The target was a MarR family winged helix-turn-helix transcriptional regulator from Pseudovibrio, possibly represented here by a single domain.

Target sequence: MRENHVAGQSLDQQKLKHERLRLWSGLSRASARIEAELRERMRIHFADVTLPRYDVLAALYEEPEGLLMSQLSRSLMVSNGNVTGIVERLVSNGLAERRSRDGDKRTHLVRLTAEGRRSYEIISAHYECWVDELLGCFDGAETEFLNKTLRSIS

The binding site was helical, comprising target residues R41, I44 and H45 and a stretch from R118 to E133. There, I122, A125, C129 and W130 offered nonpolar surface beside H126 and the acidic E121, E128, D132 and E133.

Starting minibinder, 71 residues: SEQALRQALAELFVEYKDLIRGASPEEKERYKEQFQREAERLQRRYERENGPPSQWYLKFASFLSRRIQAL

Predicted complex (target, then binder):
Amino acid sequence: MRENHVAGQSLDQQKLKHERLRLWSGLSRASARIEAELRERMRIHFADVTLPRYDVLAALYEEPEGLLMSQLSRSLMVSNGNVTGIVERLVSNGLAERRSRDGDKRTHLVRLTAEGRRSYEIISAHYECWVDELLGCFDGAETEFLNKTLRSIS
Amino acid sequence: SEQALRQALAELFVEYKDLIRGASPEEKERYKEQFQREAERLQRRYERENGPPSQWYLKFASFLSRRIQAL
């Protein structure tokens, strides 16, 4: 057994392939469970806010001068629903606004209004607490290790 | 209701986060103490009418308090 790893596909390499499949299964299940819980808590606490809408709010919050629709679509593609419809809803509710960039009507930035920024801040206070609770099984060292390790594949 | 209590606390947190971010070190400590007192007033007012809030609310309040203290 100890000399097998030199022959191309050692038992250690086969065990590593199996452990990688188990890791993927575990990551996939954990992600799905956390997302389902966040979705349910968002539904309960903020009936008019879905996770995709929260993601749009978060992206716009980070860019006070605004984002193009193409930039929003790219940043949200993994959680992406109807980004155009979400933005239209936010605008009609006074939480976001469109603005022309240098007078070019074909190129519009979307940004949060003051009300939109405040709405996001209220929701994010809850959201951050939920994430902290859902990941409470990890201590600081474990969290730091996982963050560093997972960055290598994102 | 507990939903109203949660909302009021979140609004208080956002207000004090803004105040503390712009404050001198001495003002920060006063604002942190004020936040704690106001949060306690909100909870006591709720409790007089409704009894103790849920464990989730208590965790939420503790989380926001820690966020304030870390500023």

Its first helix laid A10, E11, F13 and V14 against the target's E121, I122 and A125, while its third contributed W56, F60, F63 and R67. All structures were modeled, so every binding effect below is a prediction rather than a measurement.

## Variant 1

E11->N + V14->L + F63->H had a strongly negative predicted effect. Originally, E11 and V14 rested against the target's I122, and F63 against its E128, C129 and D132. The variant could not be placed reliably, and no single mutation could be blamed.

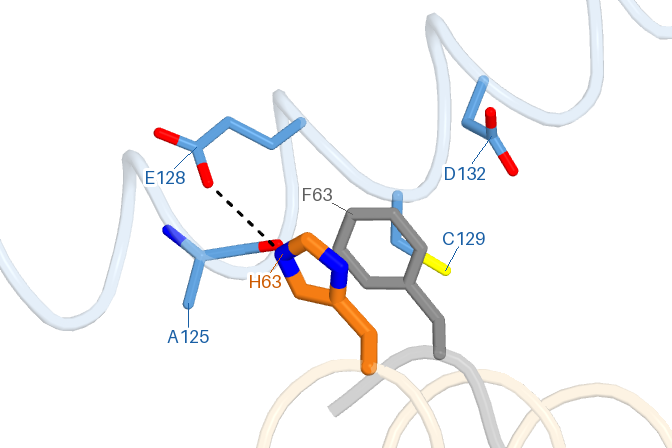
F63->H near target A125, E128, C129 and D132, with the old side chain gray, the new one orange and target residues blue. Throughout, dashed lines are the polar contacts of just the one model drawn; only those that persist from model to model count as bonds in the text.

## Variant 2

K59->Y was expected to give a stronger binder and became the current lead. Lysine in the third helix had only grazed the target's C129 and E133, whereas tyrosine lay against both and hydrogen-bonded to D132. The ring's broad surface probably outweighed the loss of contact between binder W56 and target H45.

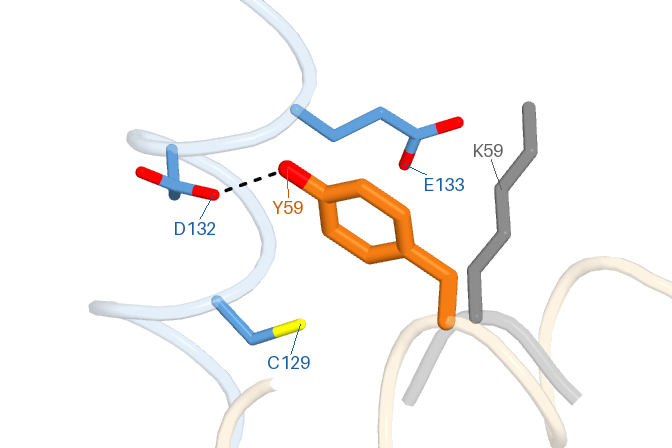
K59->Y beside target C129, D132 and E133.

## Variant 3

With K17->I, the binder was expected to be much weaker. This first-helix lysine had lightly touched the target's E121, and isoleucine kept no lasting contact. Losing positive charge near an acid may have mattered, but the contacts did not explain so large an effect.

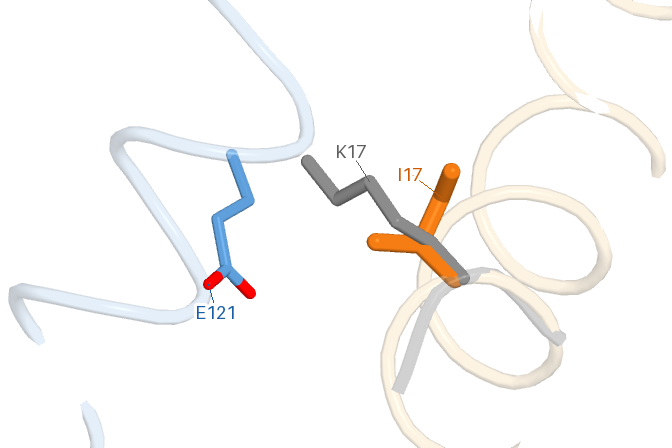
K17->I near target E121.

## Variant 4

The predicted effect of Y59->R was strongly negative. Arginine formed a salt bridge with the target's E133 but surrendered tyrosine's packing and its hydrogen bond to D132. Even on this acidic surface, an opposite charge apparently could not replace the ring.

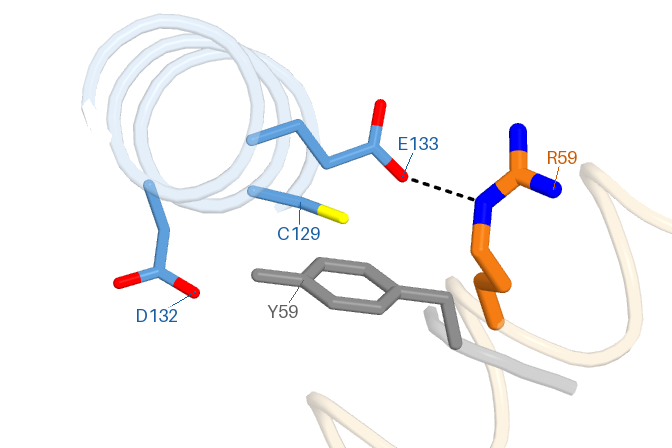
Y59->R beside target C129, D132 and E133.

## Variant 5

R6->S was expected to bind much more strongly and became the current lead. Arginine in the first helix had packed against and hydrogen-bonded to the target's H45 and H126; serine kept only the interactions with H126. Meanwhile, binder Q3 settled against target H45, and binder Q7 reached that residue's backbone and target F46. Removing a long side chain plausibly let its neighbors approach.

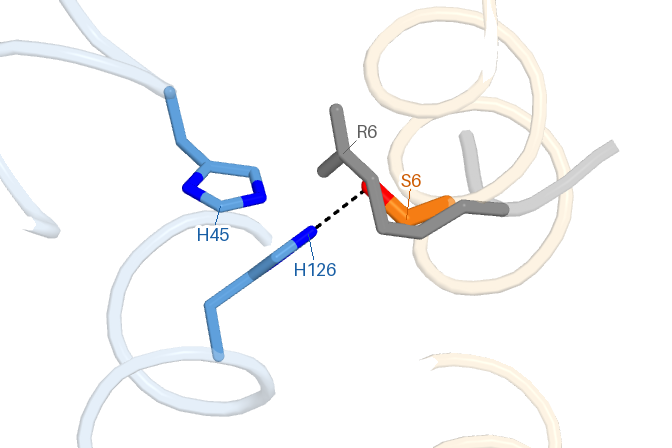
R6->S beside target H45 and H126.

## Variant 6

F63->H, now alone, had a large negative predicted effect. Phenylalanine had covered the target's E128, C129 and D132, but the smaller, more polar histidine merely brushed C129. Binder F13 also lost target A125, suggesting that F63 helped seat both helices.

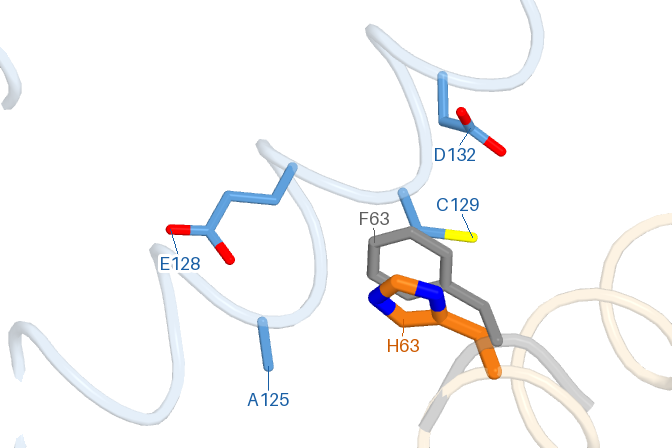
F63->H near target A125, E128, C129 and D132.

## Variant 7

Q3->R left predicted binding essentially unchanged, and the lead was retained. Near the start of the first helix, arginine preserved glutamine's contact with target H45 but lost target I44, which seemed dispensable.

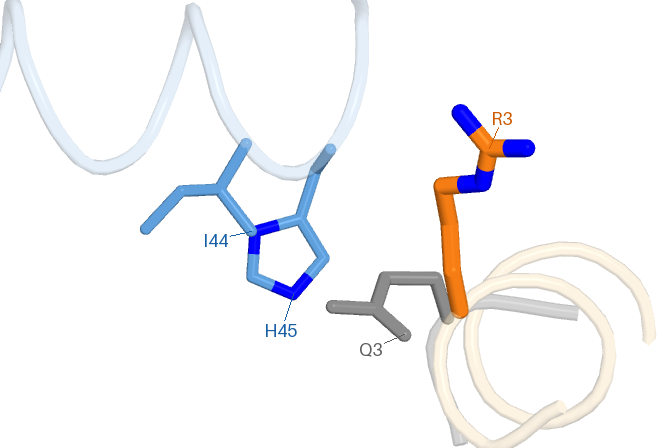
Q3->R beside target I44 and H45.

## Variant 8

F63->L was expected to yield a weaker binder. Leucine held the target's C129 but not E128 or D132, and binder F13 and Y59 lost their packing against A125 and E133, respectively. A new K17 salt bridge to target E121 and a W56 contact with C129 did not compensate. Hydrophobicity apparently helped here, but less than a full phenyl ring.

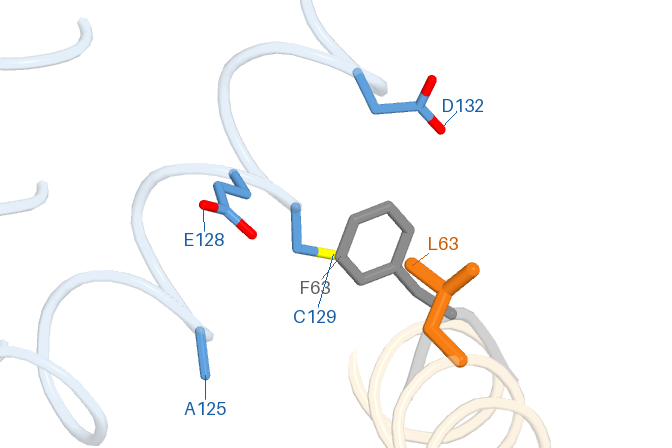
F63->L near target A125, E128, C129 and D132.

## Variant 9

For E11->I, the predicted effect was neutral, and the mutation was not kept. Both side chains rested on the target's I122, suggesting that glutamate's carbon stem already supplied enough nonpolar surface.

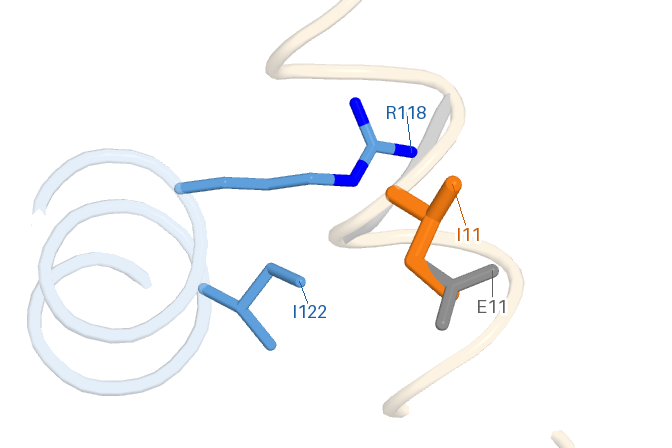
E11->I near target R118 and I122.

## Variant 10

V14->H + K17->N + F60->R was expected to be a far weaker binder. In the lead, V14 met the target's E121 and I122, K17 skimmed E121, and F60 covered A125, H126 and C129. No dependable binding arrangement emerged. Polar replacements on a nonpolar patch were a plausible cause, although the mutations could not be separated.

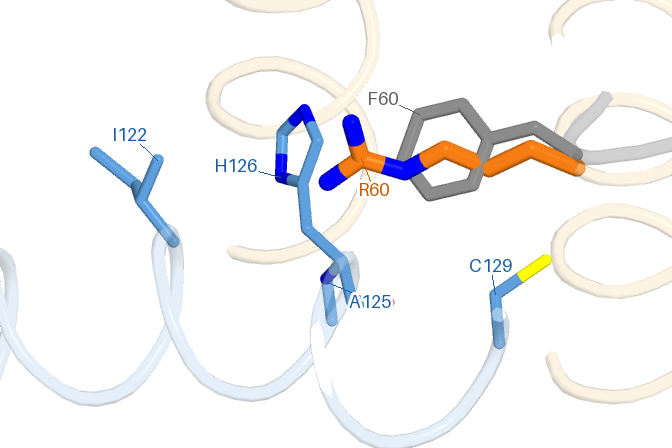
F60->R, with the variant overlaid on the earlier design's pose, near target I122, A125, H126 and C129.

## Variant 11

R66->N made little difference to predicted binding and was not adopted. This third-helix arginine had only a marginal contact with the target's D132, and asparagine had no persistent one, so little appeared to be at stake.

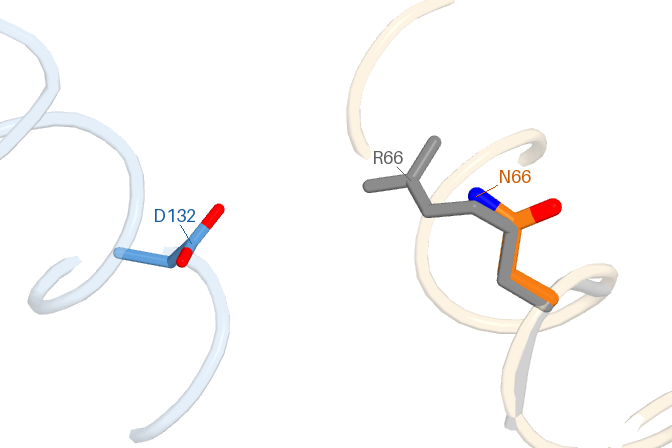
R66->N near target D132.

## Variant 12

A strongly negative effect was predicted for E11->D + F13->L + F60->A. Each mutation shrank a side chain lying against the target: E11 at I122, F13 at A125, and F60 across A125, H126 and C129. The modeled complex became unreliable, perhaps through their combined loss of surface.

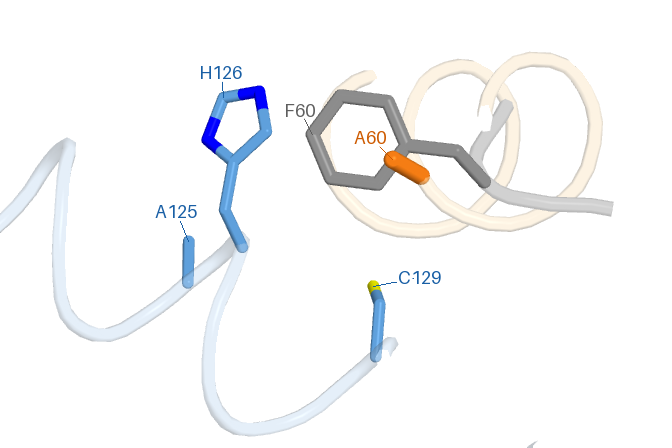
F60->A near target A125, H126 and C129.

## Variant 13

Y59->Q was expected to weaken binding. Glutamine scarcely reached the target's E133 and lost tyrosine's contacts with C129 and D132. As with arginine, a flexible polar side chain seemed a poor substitute for a ring.

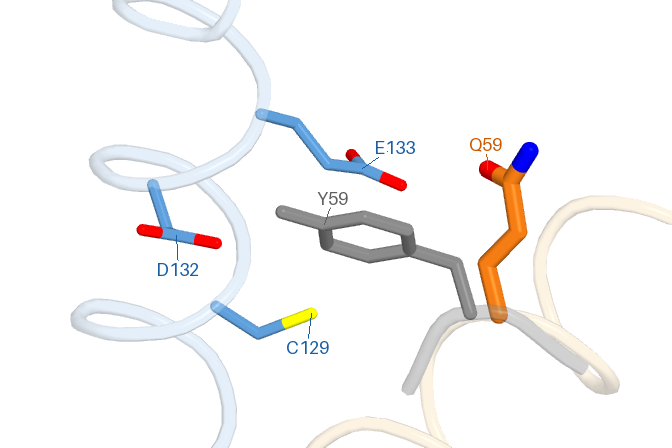
Y59->Q near target C129, D132 and E133.

## Variant 14

The predicted effect of Q7->L + E15->D + W56->E was positive, making this the current lead. Leucine left the target's H45 and F46 for faint contact with I122 and H126. Aspartate formed a salt bridge with target R118, where E15 had made no steady contact. E56 hydrogen-bonded to target H45, replacing tryptophan's packing against H126 and W130 and its hydrogen bond to E133.

Binder S6 and A10 also lost their contacts with H126 and I122, respectively. The new polar interactions may have offset these losses, but no mutation could be credited individually.

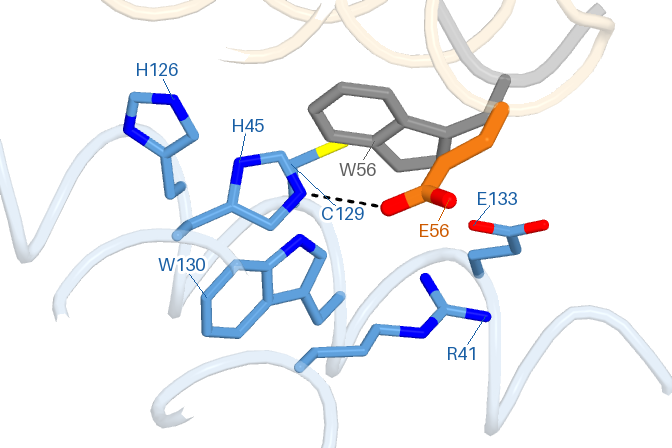
W56->E among target R41, H45, H126, C129, W130 and E133.

## Variant 15

E56->V + F60->L + R66->L was expected to be a much weaker binder. Valine could not hydrogen-bond to target H45 and only grazed target R41 and E133. L60 kept H126 and C129 but lost A125, while L66 gave up a slight contact with D132. This variant alone could not show which loss mattered.

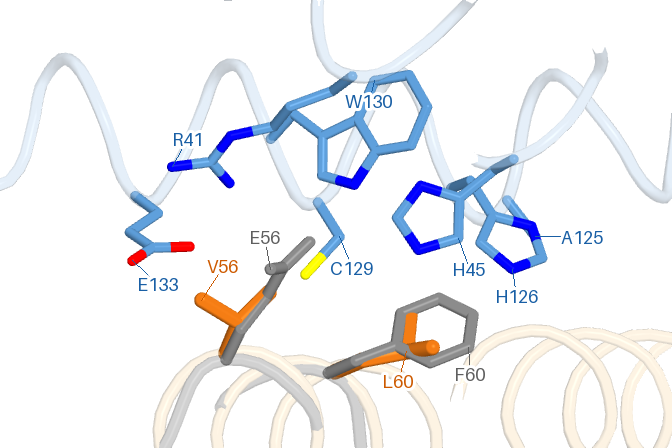
F60->L and E56->V near target R41, H45, A125, H126, C129, W130 and E133.

## Variant 16

Y59->F had no appreciable predicted effect, so tyrosine stayed. Phenylalanine kept the packing against the target's C129 and E133 without the hydrogen bond to D132. This pointed to the ring, rather than the hydroxyl, as the useful feature.

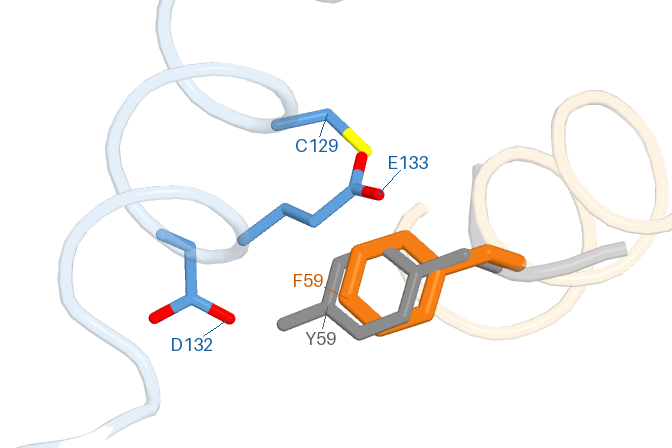
Y59->F beside target C129, D132 and E133.

## Variant 17

With E49->R, binding was expected to stay about the same, and the lead stood. Neither side chain at this second-helix position engaged the target consistently, which probably explained why reversing the charge mattered so little.

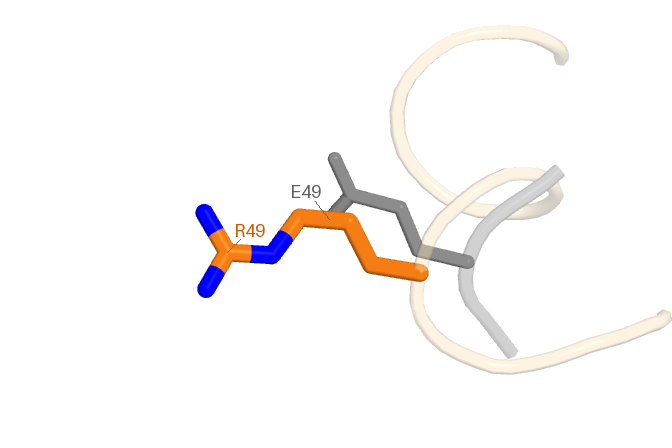
E49->R, with no target residue close enough to be drawn.

## Variant 18

F60->L alone was neutral in its predicted effect and was not carried forward. Leucine lost the target's A125 but still covered H126 and C129, which apparently sufficed. The decline in variant 15 therefore probably arose from E56->V, R66->L or the combination; the tolerance of R66->N made position 56 the likelier suspect.

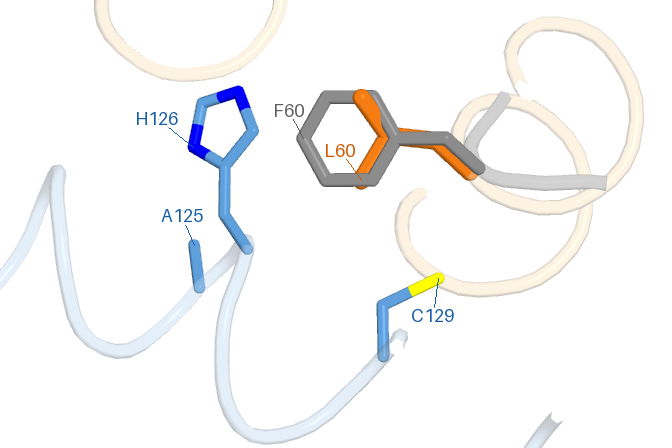
F60->L near target A125, H126 and C129.

## Variant 19

D15->T barely altered predicted binding, leaving the lead in place. Threonine replaced the salt bridge to the target's R118 with a hydrogen bond, suggesting that a negative charge was unnecessary here.

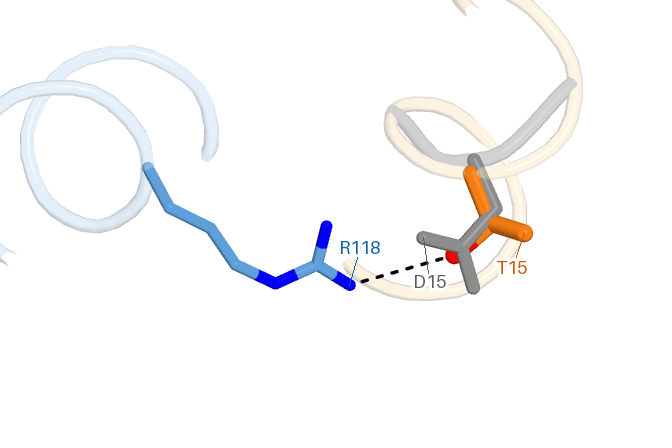
D15->T beside target R118.

## What the predictions favored

The best design was variant 14, carrying R6->S + Q7->L + E15->D + W56->E + K59->Y. Its modeled interface was confident, and it was expected to be a much stronger binder than the starting design.

Final sequence: SEQALSLALAELFVDYKDLIRGASPEEKERYKEQFQREAERLQRRYERENGPPSQEYLYFASFLSRRIQAL

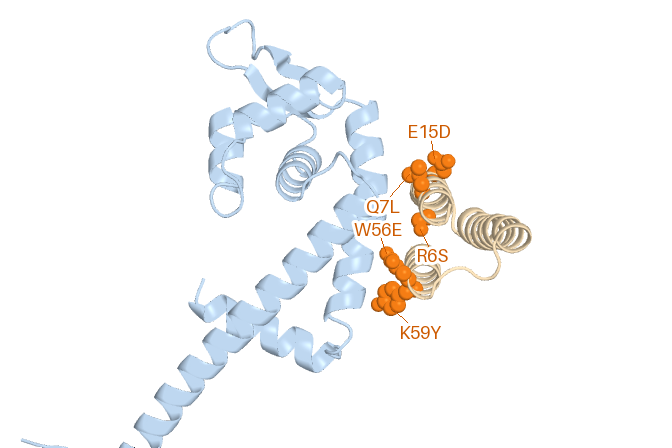
The final complex, with the target pale blue, the binder pale orange and side chains differing from the start shown as orange spheres.

The predictions favored nonpolar coverage of the target's C129 and its surroundings by the binder's third helix: an aromatic ring at 59, phenylalanine at 63, and phenylalanine or leucine at 60. In the first helix, E11, F13 and V14 covered the target's I122 and A125. Isoleucine served equally at 11, while 13 and 14 were never changed alone. Serine was preferred to arginine at 6, and lysine to isoleucine at 17.

Around this core, the favored design paired E56 with target H45, aspartate at 15 (or equally threonine) with R118, and R67 with E128, although the individual worth of these contacts was not established. Positions 3, 49 and 66 tolerated the single substitutions tried. The changes to avoid, on these predictions, were replacing the ring at 59 with a flexible polar side chain, even one offering a salt bridge, reducing F63 to histidine or leucine, and shrinking or making polar several packing residues at once.